# Side-chain replacements in a minibinder against a PX domain-containing protein

The target was a PX domain-containing protein from Heterotrichida.

Target sequence: MELFIPSSQQVREGGKSYYVYKVEVRFAGWKNTLEKRYSEFLELHRVMKLLRRALHSPLPHFPGQHIWKQITGGLSDEDVEERRIELQNYMQALINSECAKNSTYFPEFVNLPENIRELWRTS

Starting binder sequence: DEDEDDDDEEDEDEEDELAELLAGASRDFALALARSLLTAARRNGKSSSRSIRKIIRAIIRYLLRRDQ

All structures and binding effects here were predicted by computation, and none was measured.

1. On its own, Ile55Leu gave a mutant predicted to bind less tightly than the starting design. Ile55, in the binder's third helix, had rested against target Leu50, and with leucine there the binder could not be placed reliably. The two side chains are the same size, so shape probably mattered in this setting. The starting sequence remained the working design.

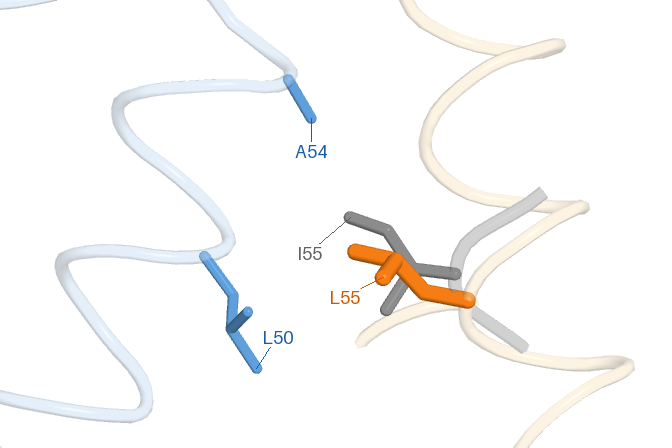
Ile55Leu near target Leu50 and Ala54, with the old side chain in gray, the new one in orange and target residues in blue. Only one of the repeated predictions is pictured each time, with dashes for its possible hydrogen bonds; the discussion ignores those that don't recur across predictions.

2. Bearing Ser36Asp, the binder was predicted to bind far more strongly. Ser36, in the second helix, had lain against target Tyr105 and hydrogen-bonded to its backbone. The aspartate instead contacted target Ser103 and Thr104, bonding to both the backbone and the side chain of Thr104. A carboxylate can accept hydrogen bonds from an amide and a hydroxyl at once, which plausibly suited this site. The binder also shifted: its Leu33 and Leu37 reached target Leu50 and its Ala40 met target Leu55, while some packing on target Glu43, Val47 and Lys49 was lost. This mutant became the working design.

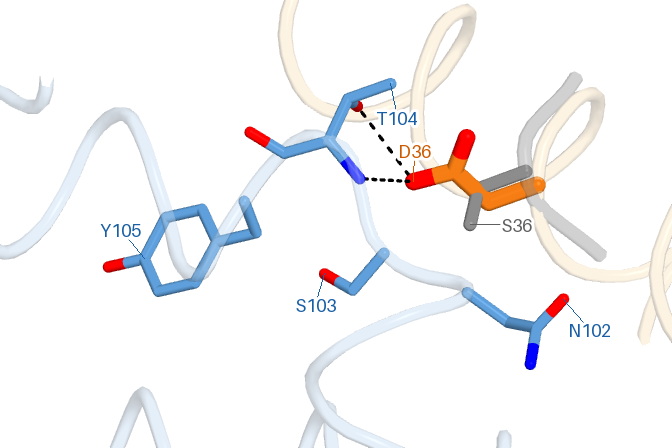
Ser36Asp beside target Asn102, Ser103, Thr104 and Tyr105, with the old binder superimposed on the new pose.

3. Glu20Ala, Ala32Glu, Asp36Glu and Ala41Leu were tried together, and modelled binding dropped. Binder position 20 lost its salt bridge to target Arg46, the new Glu32 leaned on target Tyr105, and the new Leu41 found no lasting partner. The longer acid at position 36 kept the hydrogen bonds to target Thor104 and added one to Ser103. The loss could not be assigned to any one replacement, and none was kept.

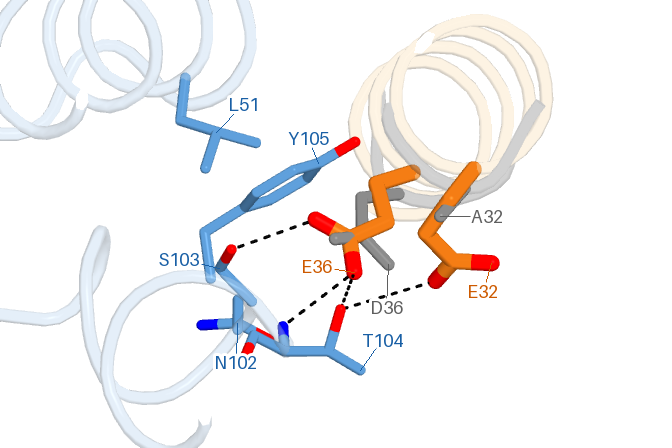
Asp36Glu and Ala32Glu, with target Leu51 and Asn102 through Tyr105.

4. Phe29Ile was predicted to weaken binding greatly. Phe29, in the binder's second helix, had spanned target Val47 and Tyr105, whereas isoleucine reached only the tyrosine. The pose moved, and binder Ile55 came away from target Leu50. The broad ring seemed to bridge two parts of the target in a way the shorter, branched side chain could not, and it was retained.

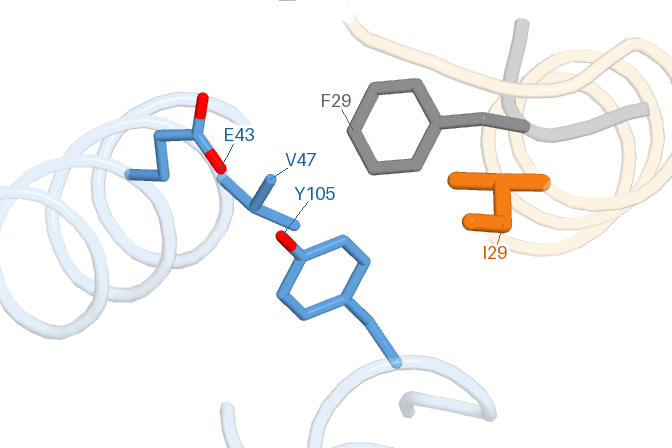
Phe29Ile among target Glu43, Val47 and Tyr105.

5. Predicted affinity for the Glu20Ala mutant stayed about the same. The salt bridge from the binder's first helix to target Arg46 disappeared and the pose shifted, so that ion pair apparently contributed little on balance. This also suggested that the drop in the third mutant involved its other replacements. The working design kept Glu20.

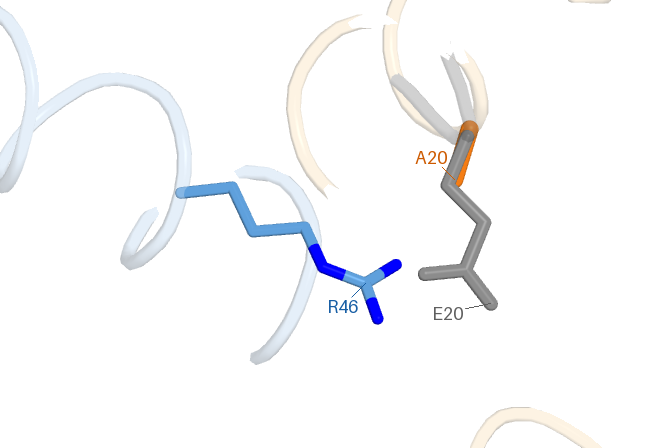
Glu20Ala opposite target Arg46.

6. Taken alone, Ala32His was expected to make binding less tight. The alanine, in the second helix, had only grazed target Thr104, and histidine did no more than graze Thr104 and Tyr105. Such faint contacts did not explain the loss. The replacement was dropped.

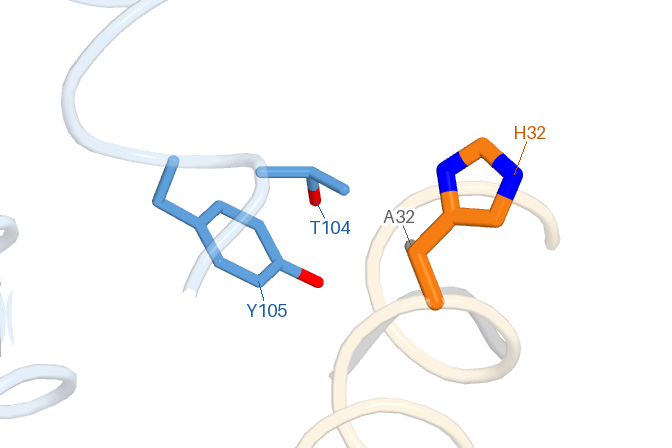
Ala32His next to target Thr104 and Tyr105.

7. With Ser48Asn, the binder was computed to bind with essentially unchanged strength. Neither side chain at this third-helix position held a lasting contact with the target. The pose moved and binder Asp11 picked up a salt bridge to target Arg53, with no evident net benefit, so the working design stood.

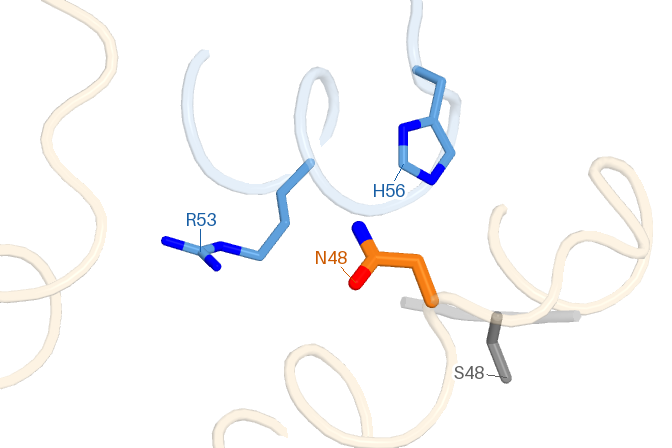
Ser48Asn with target Arg53 and His56, the old binder overlaid on the new pose.

8. Glu14Ile, Leu31Thr, Ala40Ile and Ile52Ala were tried together, and modelled binding rose sharply. In the binder's first helix, Ile14 gave up the glutamate's salt bridge to target Arg53 but packed against both that residue and Leu50. In the second, Ile40 kept the contact with target Leu55 and extended to Asn102. Binder position 31 had no steady contact before or after, and position 52 largely withdrew from target Ala54. Nearby, binder Glu17 switched its salt bridge from target Lys49 to Arg53, binder Leu21 met target Arg46, and binder Leu18 took over at target Leu50 from binder Leu33 and Leu37. Better nonpolar coverage of the target's leucines was a plausible cause, although no replacement was tested separately. All four entered the working design.

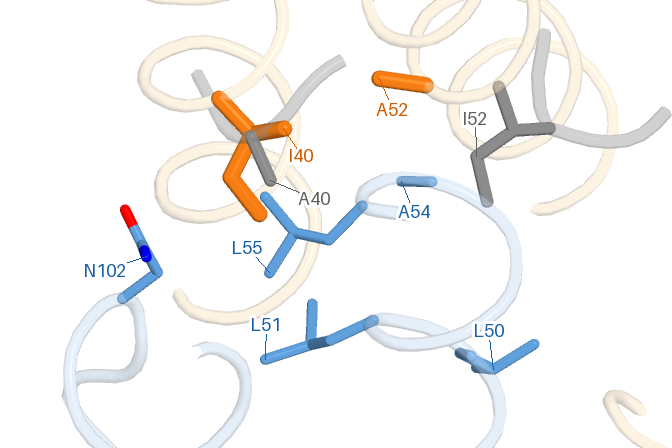
Ala40Ile and Ile52Ala, with target Leu50, Leu51, Ala54, Leu55 and Asn102.

9. Arg66Asn was predicted to weaken binding. Neither residue, late in the third helix, made steady contact with the target, yet binder Ile55 lost its packing against target Arg53 and Ala54. The effect was presumably indirect, perhaps because asparagine supports a helix less well than arginine. The arginine stayed.

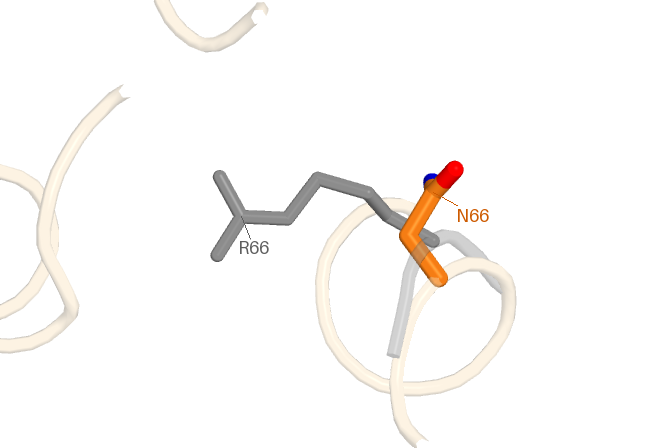
Arg66Asn, with no target residue near enough to be shown.

10. Computed affinity for the Ala32Met mutant was about level with the working design. Methionine settled against target Tyr105, which alanine had only brushed. Binder Leu33 gained contact with target Val47, while binder Phe29 lost contact with target Glu43. These changes may have cancelled out, and the replacement was not carried forward.

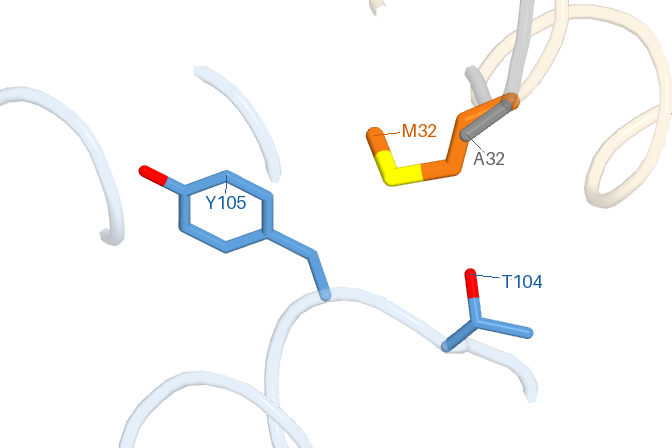
Ala32Met beside target Thr104 and Tyr105.

11. By itself, Glu17Asn gave a mutant expected to bind less tightly. The glutamate had formed a salt bridge with target Arg53, whereas the shorter, neutral asparagine lay against target Arg46 and hydrogen-bonded to its backbone. Binder Leu33 gained target Leu50, and binder Phe29 lost target Glu43. The new contacts probably did not repay the lost charge pairing, and the working design kept Glu17.

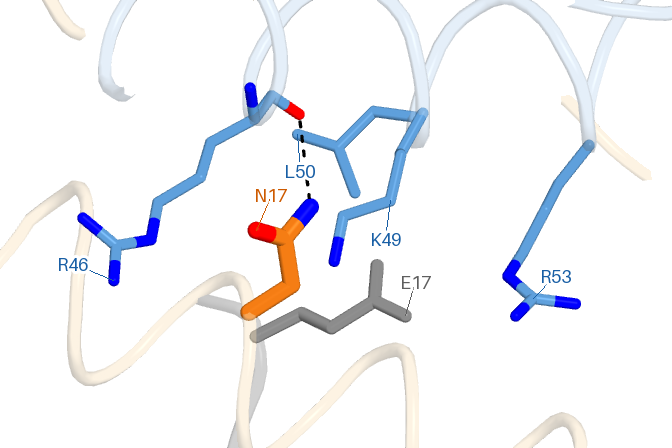
Glu17Asn with target Arg46, Lys49, Leu50 and Arg53.

12. Carrying Asp11Asn, Glu20Arg, Leu33Ala and Ile40Trp, the binder was predicted to bind far less strongly. No reliable pose emerged, so only the old contacts could be read. The two acids had paired with target Arg53 and Arg46, the leucine had packed against target Tyr105, and the isoleucine against target Leu55 and Asn102. Lost ion pairs, charge repulsion, lost packing or crowding by tryptophan could each have contributed. The set was discarded.

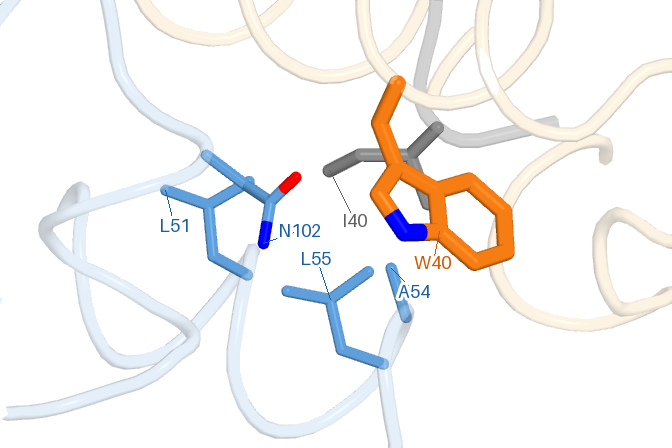
Ile40Trp with target Leu51, Ala54, Leu55 and Asn102.

13. Asp6Thr, Phe29Gln, Ala32Phe and Ser51Thr were tried together, and modelled binding fell steeply. Binder Phe29 had touched target Glu43, Val47 and Tyr105, with its backbone hydrogen-bonded to the tyrosine, and glutamine held none of these contacts. Binder position 6, in a loop, still had no steady partner, and the new Phe32 merely brushed target Thr104. Binder Thr51 packed against target Arg53 and Ala54 as binder Ile55 left them. Given the earlier Phe29Ile result, losing the ring was the likeliest cause, though it was not isolated here. Nothing was kept.

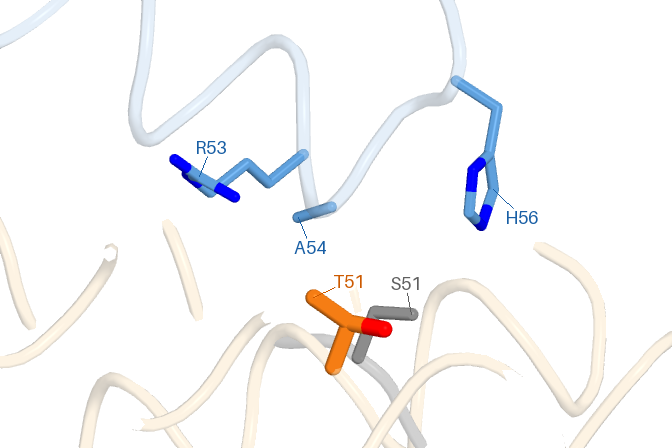
Ser51Thr near target Arg53, Ala54 and His56.

14. Asp36Tyr was expected to weaken binding severely. The aspartate had fitted against target Ser103 and Thr104 and hydrogen-bonded to the latter, and with tyrosine the binder had no dependable placement. A bulky, neutral ring presumably could not reproduce that compact polar fit. The aspartate remained.

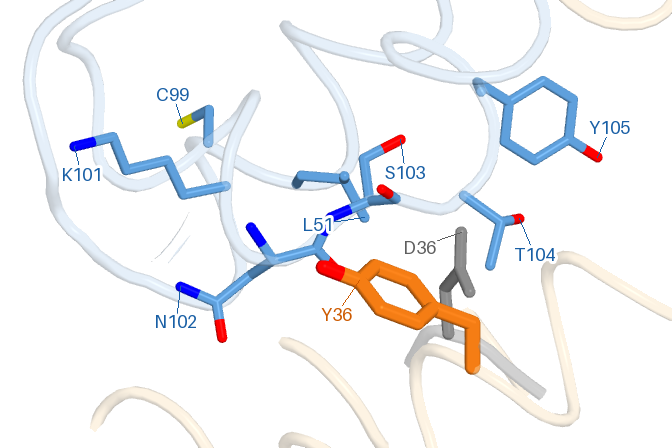
Asp36Tyr overlaid on the earlier design's pose, with target Leu51, Cys99 and Lys101 through Tyr105.

15. Predicted affinity for Ile55Leu, now made in the current working design, stayed about the same. Leucine packed against target Leu50, Arg53 and Ala54 just as isoleucine had, and binder Leu33 gained contact with target Leu50. The same replacement had been unfavorable in the starting design, so the remodelled interface seemed more tolerant of a change in shape here. Isoleucine was retained.

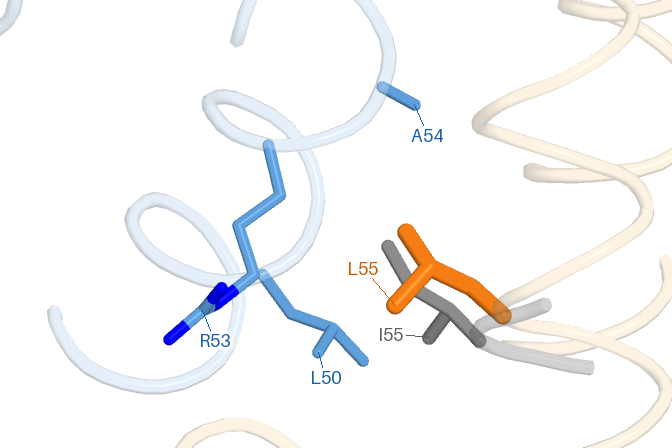
Ile55Leu against target Leu50, Arg53 and Ala54.

16. Taken alone, Asp13Asn gave a mutant expected to bind about as tightly as the working design. Both side chains, in the first helix, only skimmed target Arg53, which probably explained why this charge was dispensable. The replacement was not adopted.

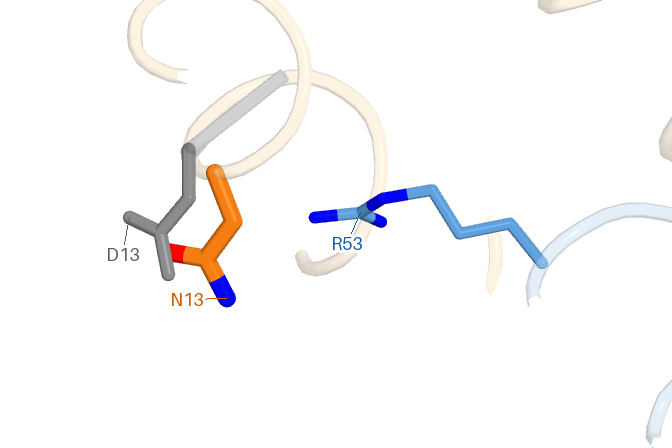
Asp13Asn near target Arg53.

17. Bearing Glu17Arg, Glu20Ala, Leu21Phe and Phe29Tyr, the binder was computed to bind much less strongly, and its position became uncertain. The first two replacements removed acidic partners of target Arg53 and Arg46, and the new arginine may have repelled that basic patch. The other two enlarged side chains that had both rested on target Val47. Their effects could not be separated, and the working design was unchanged.

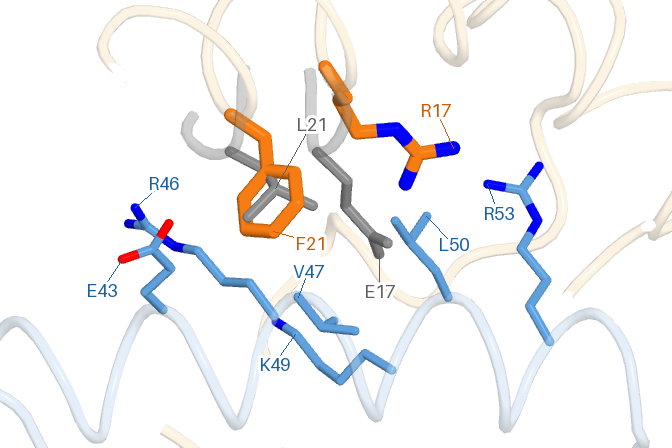
Leu21Phe and Glu17Arg, with target Glu43, Arg46, Val47, Lys49, Leu50 and Arg53.

18. Leu21Gln, Phe29Leu, Ala32Phe and Asn44Tyr were tried together, and modelled binding dropped by a wide margin. Binder Gln21 kept target Arg46 but lost Val47, and binder Leu29 kept the ring's packing partners but lost the backbone hydrogen bond to target Tyr105. Binder Phe32 reached target Glu108, and binder Leu33 reached target Leu50. In a binder loop, Tyr44 lay on target Leu55 and hydrogen-bonded to target Glu98 and Asn102. These additions may have been outweighed by a poorer fit around target Val47 and Tyr105. None of the replacements was kept.

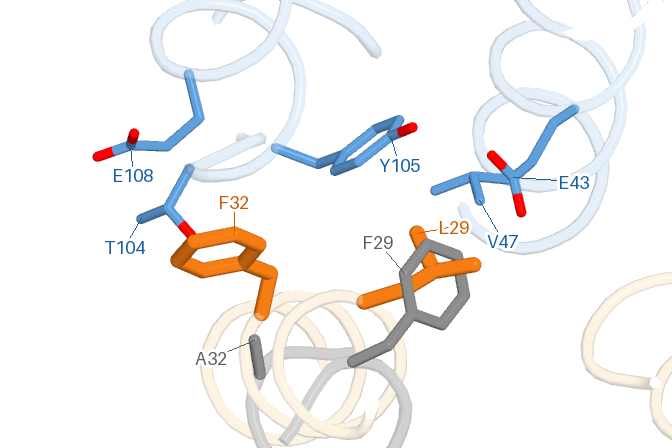
Phe29Leu and Ala32Phe, with target Glu43, Val47, Thr104, Tyr105 and Glu108.

The best design overall was the eighth mutant, which differed from the start by Glu14Ile, Leu31Thr, Ser36Asp, Ala40Ile and Ile52Ala. It was predicted to bind far better than the starting design, and its interface was modelled with confidence.

Final binder sequence: DEDEDDDDEEDEDIEDELAELLAGASRDFATALARDLLTIARRNGKSSSRSARKIIRAIIRYLLRRDQ

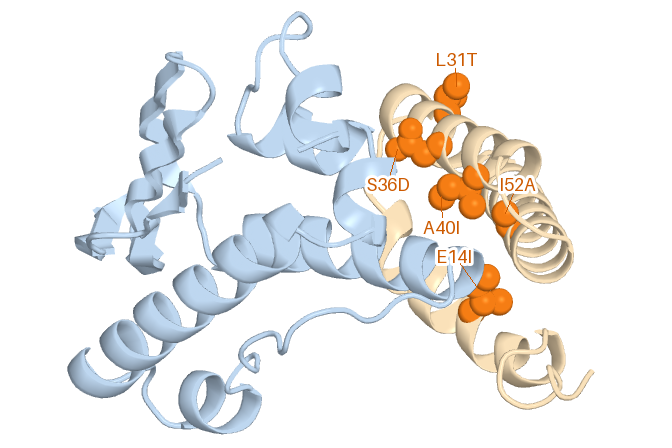
The whole final complex, with the target in pale blue, the binder in pale orange and the side chains that differ from the start as orange spheres.

The predictions most clearly favored two residues on the binder's second helix: an aspartate at position 36, hydrogen-bonded to target Thr104, and a phenylalanine at 29, spanning target Glu43, Val47 and Tyr105. Around these, the favored design covered target Val47, Leu50, Leu51, Ala54, Leu55 and Tyr105 with aliphatic side chains from binder positions 14, 18, 21, 33, 37, 40 and 55, although the isoleucines at 14 and 40 were supported only as part of a group. Among the binder's acids, Glu17, facing target Arg53, appeared worth keeping, whereas the charges at 13 and 20 mattered little when removed singly.

The predictions argued against tyrosine at binder position 36, isoleucine at 29, histidine at 32 and asparagine at 17 or 66. Every mutant lacking the binder's Phe29 fared far worse, though most carried other changes too, and no mutant with a larger side chain at 32 improved on alanine. Extra contacts at the margins brought no predicted gain when the central ones were disturbed.